Student: The target is 2-amino-4-hydroxy-6-hydroxymethyldihydropteridine pyrophosphokinase from Bacteroidales: MYVYFSLGTNLGDKEHNLRLAVRKIEERVGKVISLSAFYTTAPWGFSSEHTFLNAAACVETLLPPLSVLHFTQEIEREMGRTHKSVGRVYSDRVIDIDLLLYGDQVLDTPELKLPHPLMHERRFVLEPLVEIAPDLVHPVLKKKMLELL

The starting design is a 94-residue minibinder: QDIKFEGPEEEREYKRALARVLRELARALEAGDEEQADILMRRLFYIAKASETAKRLIFEVLEANPELRHLIPLLKRVFPRKEAEYEREFGRSR

Structure prediction before any mutation:
Amino acid sequence: MYVYFSLGTNLGDKEHNLRLAVRKIEERVGKVISLSAFYTTAPWGFSSEHTFLNAAACVETLLPPLSVLHFTQEIEREMGRTHKSVGRVYSDRVIDIDLLLYGDQVLDTPELKLPHPLMHERRFVLEPLVEIAPDLVHPVLKKKMLELL
Amino acid sequence: QDIKFEGPEEEREYKRALARVLRELARALEAGDEEQADILMRRLFYIAKASETAKRLIFEVLEANPELRHLIPLLKRVFPRKEAEYEREFGRSR
């Protein structure tokens, strides 16, 4: 089963963070079939320290959707544990891993919504995703990723 | 949250996918490709933790394929470990 992720980071060594997350995904979730280039997204305004680095990944998994979600949440927590979060009550995260699609499954549960409900509204998600899967069809909107960009 | 197959063909396809991973592990071990073997062992470890059905099917695949049976003792040691124990005994890189 092919699953698609959006990866994002705005803290520390951003390229290292993305590559470490991809490696942890490969260890726990499945074989990485493709990985996009890394896209820089500047925040609105003058804050250069808040730039994001974003990517999309396609992974072949043998795990069910909830297990994929749970392992990616564990990866996020593990990578966030390398930060001093005691003085940051609002929980900075080194990495964000969003599960966008799990094959063509449509799920709407409190724990997991597939396709990701906001993926079609986010250029930082769609742009890397179109690079690796321009012809992939959104199973609810019935449009190609390229058409959603 | 365990895997359920809609029929025997879906289960056979799943077992074929497991066999591919197991053959990749066997090849990596034979070649001394320690980084690839570590990735694949971890992947199998996490699959087995996530699904008792997948764990059972892994051993069914191993038993059915003589060229893979040498992995049985290794995976029987690996799968019962908790993550911290795995890292101490089998972990290679972090």
């Amino acid at each position: 089963m092919y699953v698609y992720f959006s990866l994002g980071t705005n803290l520390g060594d951003k390229e290292h963070n993305l590559r470490l997350a991809v490696r942890k995904i490969e260890e726990r979730v499945g074989k990485v079939i493709s990985l996009s280039a890394f896209y820089t997204t500047a925040p609105w305004g003058f804050s250069s320290e808040h730039t994001f680095l974003n990517a999309a990944a396609c992974v072949e998994t043998l795990l069910p959707p909830l297990s994929v979600l749970h392992f990616t949440q564990e990866i996020e927590r593990e990578m966030g544990r390398t930060h001093k979060s005691v003085g940051r009550v609002y929980s900075d995260r080194v990495i964000d891993i969003d599960l966008l699609l799990y094959g063509d499954q449509v799920l709407d549960t409190p724990e997991l919504k597939l396709p990701h409900p906001l993926m079609h509204e986010r250029r930082f998600v769609l742009e890397p995703l179109v690079e690796i899967a321009p012809d992939l069809v959104h199973p609810v909107l019935k449009k190609k990723m390229l058409e959603l960009l | 949250q365990d895997i359920k197959f809609e029929g025997p063909e879906e289960e056979r396809e799943y077992k074929r996918a497991l066999a591919r991973v197991l053959r990749e592990l066997a090849r990596a071990l034979e070649a001394g490709d320690e980084e690839q073997a570590d990735i694949l062992m971890r992947r199998l470890f996490y699959i087995a933790k996530a699904s008792e059905t997948a764990k059972r099917l892994i051993f069914e695949v191993l038993e059915a394929n003589p060229e893979l049976r040498h992995l049985i003792p290794l995976l029987k040691r690996v799968f019962p470990r908790k993550e911290a124990e795995y890292e101490r005994e089998f972990g290679r890189s972090r």

Where do they meet?

Tutor: Every structure and binding effect here is predicted, and none is measured. The binder's Ile3 rests on target Pro64, while Tyr14 and Leu18 in helix 1 and Ile47 in helix 2 gather around target Leu62. Along helix 2, Ile39, Arg42 and Arg43 cover the target's acidic Glu26 and Glu27, and Tyr46 lies against target Arg28 and Phe71.

Student: What does Glu35Asp/Met41Lys do?

Tutor: It is predicted to bind better and becomes the reference. Neither helix 2 position holds a steady contact with the target before or after, so the contacts leave the gain unexplained.

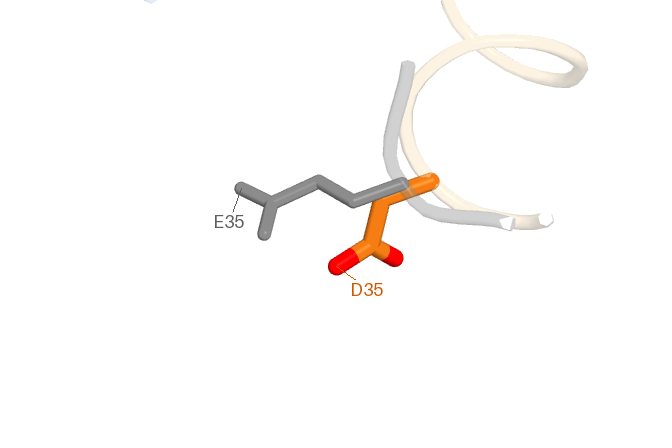
Glu35Asp, with the old side chain gray and the new orange; target residues, blue in close-ups, are too distant to appear. The close-ups each come from a single predicted structure, whose polar contacts are dashed; the text counts only contacts that most of the models share.

Student: And Glu89Leu?

Tutor: Predicted binding is about the same, so the reference stands. Neither glutamate nor leucine engages the target from this spot in helix 4.

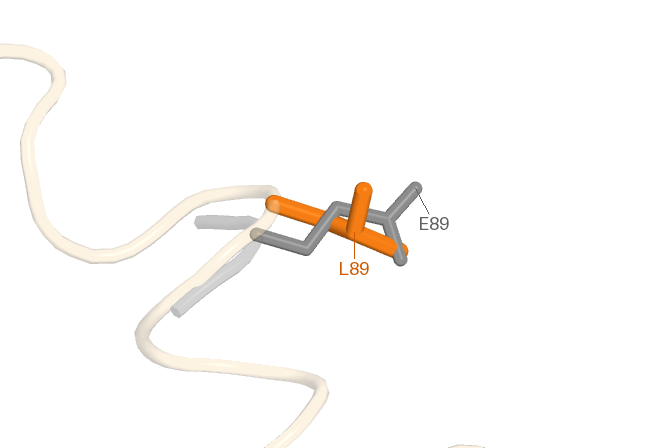
Glu89Leu, with no target residue near enough to draw.

Student: How about Glu24Lys/Lys49Arg/Glu83Ser?

Tutor: This variant is predicted to bind far worse. Binder Glu24 and Lys49 only graze the target, while Glu83 in helix 4 forms a salt bridge with target Arg28. None of the replacements keeps a contact, and the binder shifts, drawing Ile39 off target Arg23 and Glu26. No single substitution can be blamed.

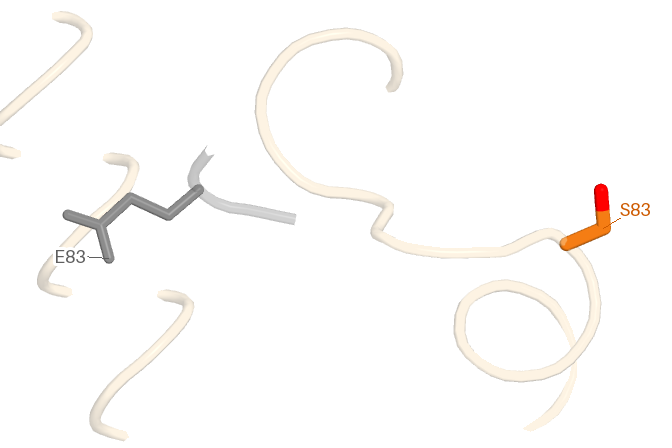
Glu83Ser, with the binders superimposed and no target residue in range.

Student: What happens with Arg20Leu/Lys49Leu/Glu83Arg?

Tutor: It is predicted to bind worse. Binder Leu20 gives up a glancing contact with target Glu60, and Leu49 settles on target Phe71. The charge reversal at 83 gains a salt bridge to target Glu74 but puts a positive charge beside target Arg28, so it may just exchange one repulsion for another.

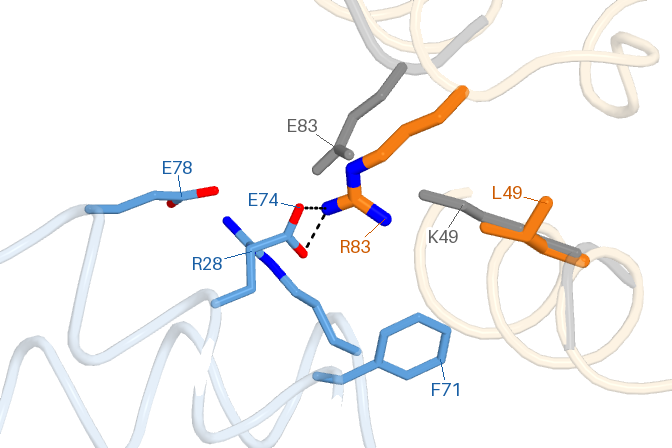
Glu83Arg and Lys49Leu with target Arg28, Phe71, Glu74 and Glu78.

Student: And Gln1Met/Ile39Thr/Ala50Ser?

Tutor: That combination is predicted to bind much worse. Binder Met1 reaches target Pro65 and Leu107, and Ser50 trades target Phe71 for Pro64 and a hydrogen bond to Ser67. But where Ile39 lies against target Arg23, Glu26 and Glu27, the smaller, polar threonine holds nothing. That loss plausibly outweighs the additions.

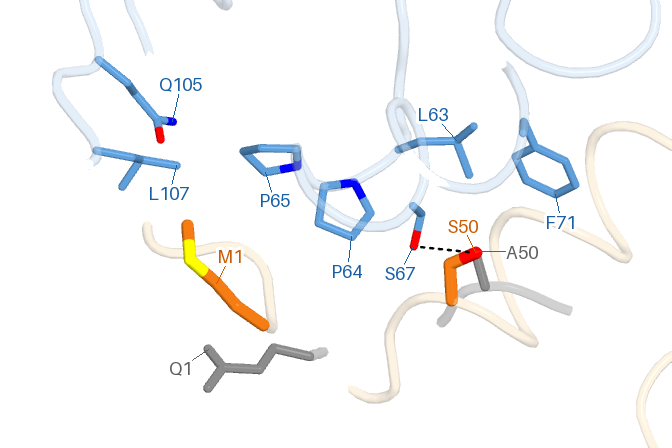
Ala50Ser and Gln1Met with target residues including Pro64, Pro65, Ser67, Phe71 and Leu107.

Student: What about Arg42His?

Tutor: It is predicted to bind better and is carried forward. Both side chains lean on target Glu27 from helix 2. Elsewhere, binder Ile47 gains target Leu63, and Glu83 leaves both its salt bridge and its acidic target neighbors, Glu74 and Glu78. The compact ring may let the binder seat more comfortably.

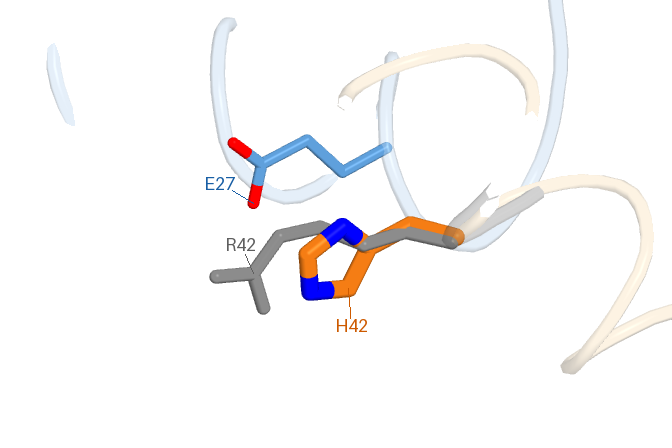
Arg42His beside target Glu27.

Student: How does Arg43Lys/Phe90Met fare?

Tutor: It is predicted to bind far worse. Binder Arg43 hydrogen-bonds to the backbone of target Glu26 and Glu27 and lies across Gly30 and Lys31, while Phe90 in helix 4 covers target Glu74 and Glu78. Both replacements lose these contacts, and the binder moves. Lysine keeps the charge but lacks arginine's flat, branched set of hydrogen-bond donors, which may matter here.

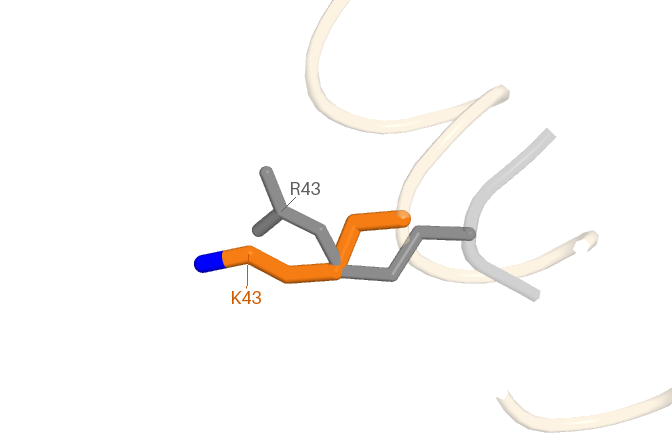
Arg43Lys, with the binders overlaid and no target residue close enough to show.

Student: And Ile3Trp/Ile39Arg/Phe90His?

Tutor: This one is predicted to bind much worse. Binder Trp3 keeps target Pro64 and adds Leu63 and a hydrogen bond to the Leu62 backbone, and His90 hydrogen-bonds to target Glu78. However, Arg39 loses the isoleucine's packing, and binder Arg43 loses its hydrogen bonds. Additions at the edges apparently cannot make up for loosening helix 2.

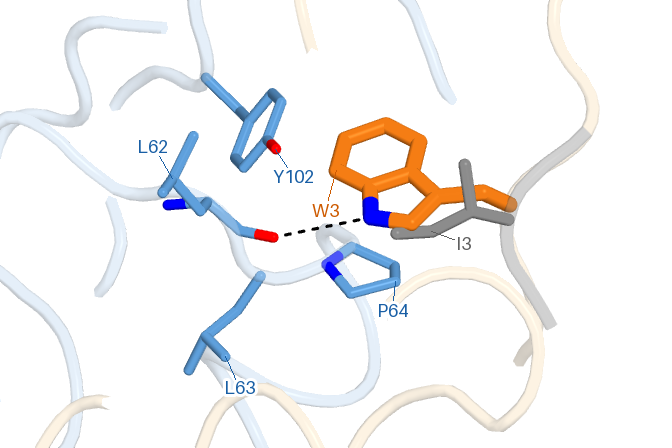
Ile3Trp with target Leu62, Leu63, Pro64 and Tyr102.

Student: What does Tyr14Phe/Ile39Gly do?

Tutor: It is predicted to bind far worse, and the binder cannot be placed reliably. In the reference, Tyr14 rests on target Leu62 and hydrogen-bonds to its backbone. Phenylalanine lacks the hydroxyl, while glycine removes the side chain at 39 and tends to destabilize helices. Either could be responsible.

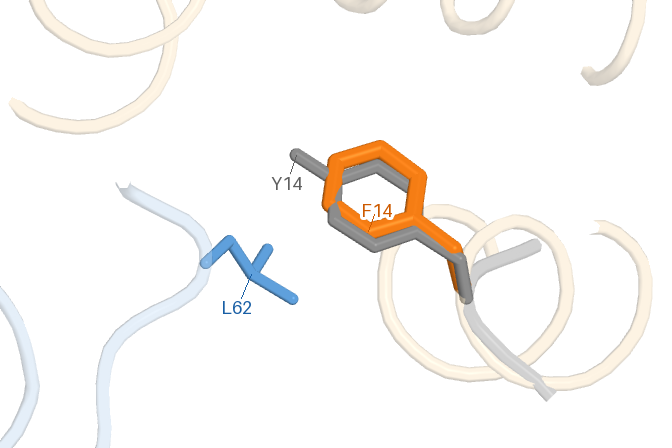
Tyr14Phe beside target Leu62.

Student: How about Lys15Arg/Lys82Phe/Glu89Leu?

Tutor: This variant is predicted to bind better, and all three substitutions join the reference. Positions 15 and 82 make no lasting target contact in either form. Binder Glu89 by now sits near the like charge of target Glu78; leucine instead packs against that residue, and its backbone hydrogen-bonds to target Arg81. Binder Glu24 also gains a salt bridge to target Lys31. Relief of repulsion is plausible, but Glu89Leu alone is neutral in the earlier background, so the gain may depend on the changed setting or on its companions.

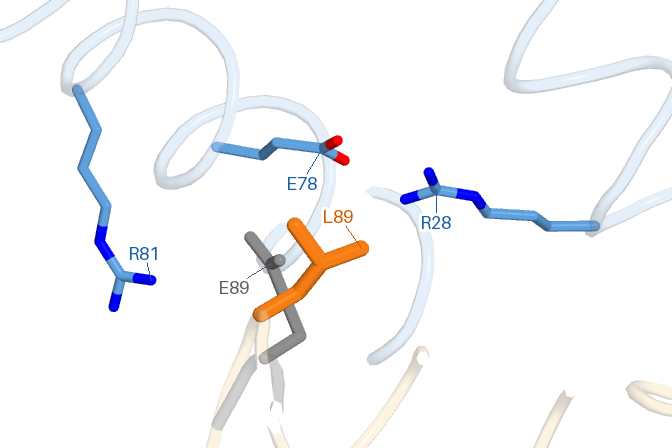
Glu89Leu with target Arg28, Glu78 and Arg81.

Student: And His42Arg?

Tutor: The reversal is predicted to bind worse, so histidine stays. Arginine keeps the packing against target Glu27 and even adds a salt bridge, but binder Leu89 loses its hydrogen bond to target Arg81. Both directions of this swap favor histidine, suggesting that overall fit matters more here than pairing charges.

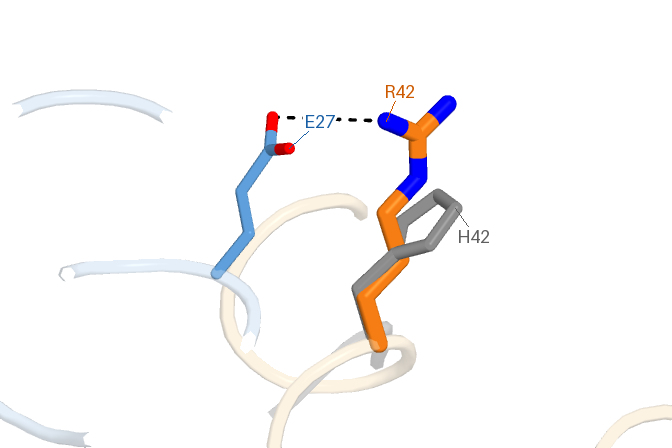
His42Arg beside target Glu27.

Student: What happens with Ile39Thr/Ala50Glu/Arg94His?

Tutor: It is predicted to bind much worse. Binder Glu50 keeps target Phe71 and adds Leu63 and a hydrogen bond to Ser67, while terminal position 94 stays free. Thr39 retains only target Glu27, and binder Asp35 loses the salt bridge it makes with target Arg23 in the reference. Again, the early part of helix 2 seems to loosen.

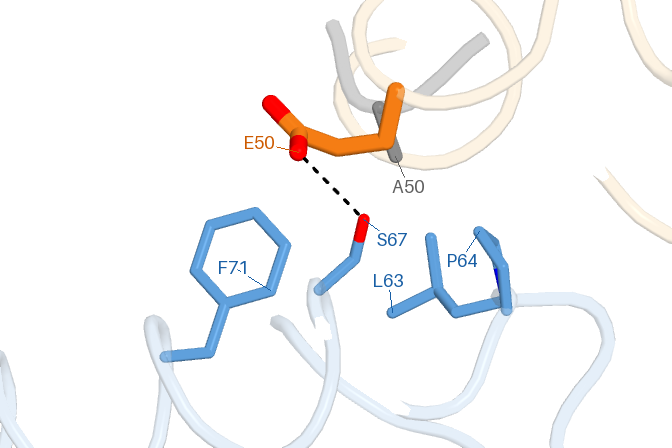
Ala50Glu with target Leu63, Pro64, Ser67 and Phe71.

Student: And Tyr46Lys/Ile47Val/Arg94Tyr?

Tutor: That set is predicted to bind far worse. Binder Lys46 keeps target Phe71 but loses Arg28, Val47 touches target Leu63 as well as Leu62, and Tyr94 stays out of contact. The binder shifts and loses its salt bridges to target Arg23 and Lys31. A positive lysine probably suits target Arg28 less than an aromatic ring does.

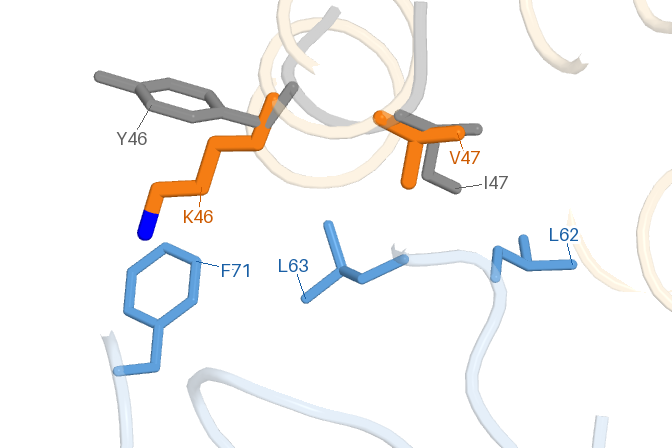
Tyr46Lys and Ile47Val in overlaid binders, with target Leu62, Leu63 and Phe71.

Student: How does Tyr14Glu/Asp35Glu/Ile39Asn fare?

Tutor: It is predicted to bind far worse, with no dependable placement from which to read new contacts. It removes the ring on target Leu62, lengthens the partner of target Arg23 and makes position 39 polar. Lost hydrophobic packing is a likely contributor.

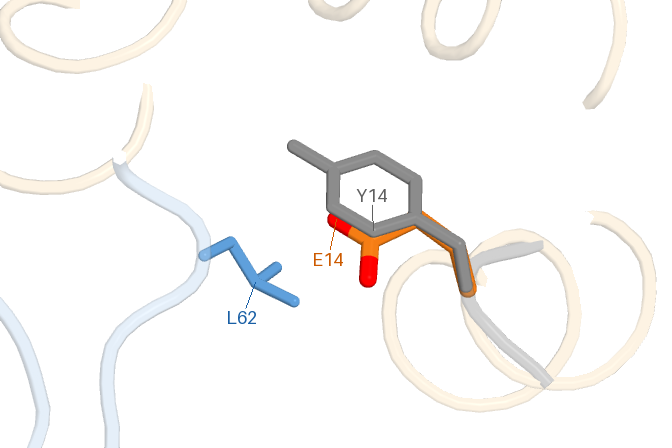
Tyr14Glu, overlaid on the reference, beside target Leu62.

Student: What about Asp38Arg/Ile39Glu?

Tutor: The pair is predicted to bind much worse. Replacing binder Asp38 removes a like charge near target Glu27, but neither new residue holds a contact, and the binder is displaced. Glutamate at 39 would face target Glu26 and Glu27, so repulsion may compound the lost packing.

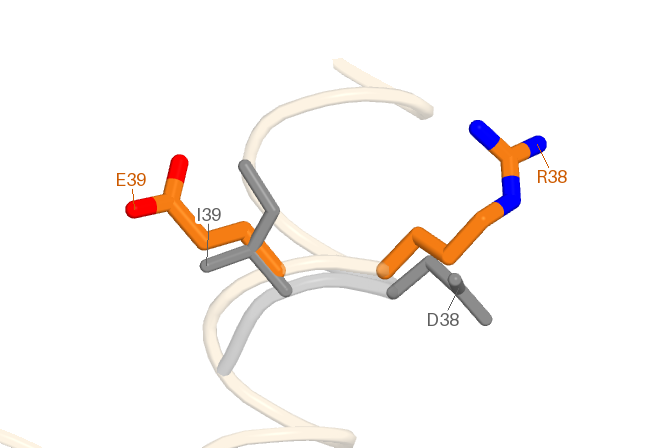
Ile39Glu and Asp38Arg in superimposed binders, with no target residue in range.

Student: And Tyr14Asp/Leu18Met/Phe90Asn?

Tutor: It is predicted to bind far worse, and its position on the target is uncertain. Binder Tyr14 and Leu18 both meet target Leu62 in the reference, and Phe90 covers target Glu74 and Glu78. Exchanging both rings for short polar groups probably weakens separate parts of the interface at once.

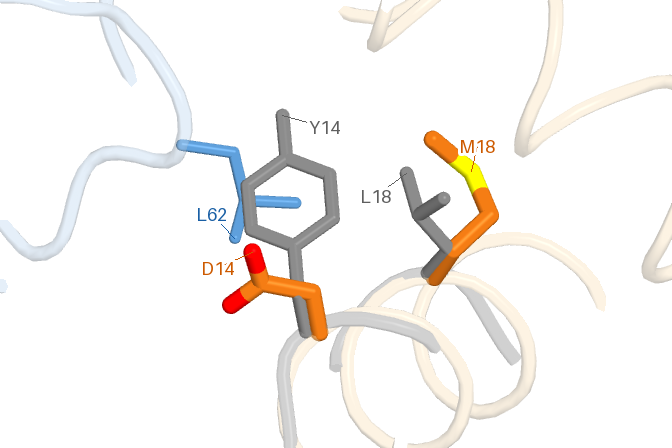
Tyr14Asp and Leu18Met, overlaid on the reference, beside target Leu62.

Student: Which design is best overall?

Tutor: The one carrying Lys15Arg/Glu35Asp/Met41Lys/Arg42His/Lys82Phe/Glu89Leu. It is predicted to bind far better than the start, with a confidently modelled interface: QDIKFEGPEEEREYRRALARVLRELARALEAGDEDQADILKHRLFYIAKASETAKRLIFEVLEANPELRHLIPLLKRVFPRFEAEYERLFGRSR

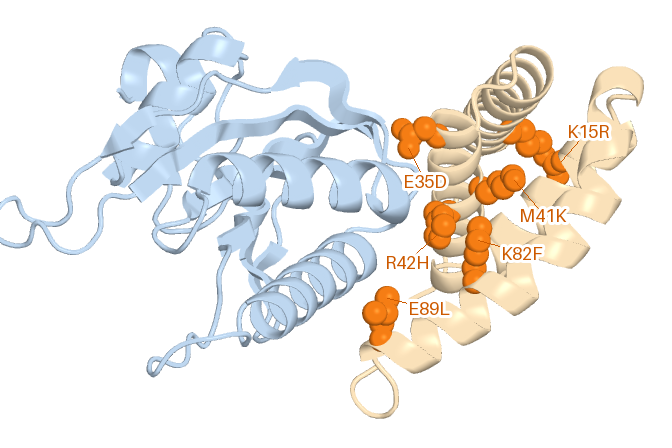
The final complex, with the target pale blue, the binder pale orange and the substituted side chains as orange spheres.

Student: So what does this target want from a binder?

Tutor: The predictions favor a helix seated closely over target Glu26 and Glu27, with hydrophobic Ile39, compact His42 and an Arg43 that bonds to the target backbone. Charged target residues have carbon stems, which offer packing surface even in an acidic patch. Around target Leu62, the favored design keeps Tyr14, with its ring and hydroxyl, and nonpolar Ala17, Leu18 and Ile47. Aromatic Tyr46 and small Ala50 meet target Phe71. Binder Tyr86, Leu89 and Phe90 cover target Glu74 and Glu78, while acidic Glu24 and Asp35 pair with target Lys31 and Arg23.

The predictions argue against replacing binder Ile39 or Tyr14: every variant that does so is expected to bind far worse, although each carries other substitutions too. They also disfavor arginine at 42 and, on thinner evidence, lysine at 43 or 46. They favor keeping helix 2 seated over adding contacts at the edges.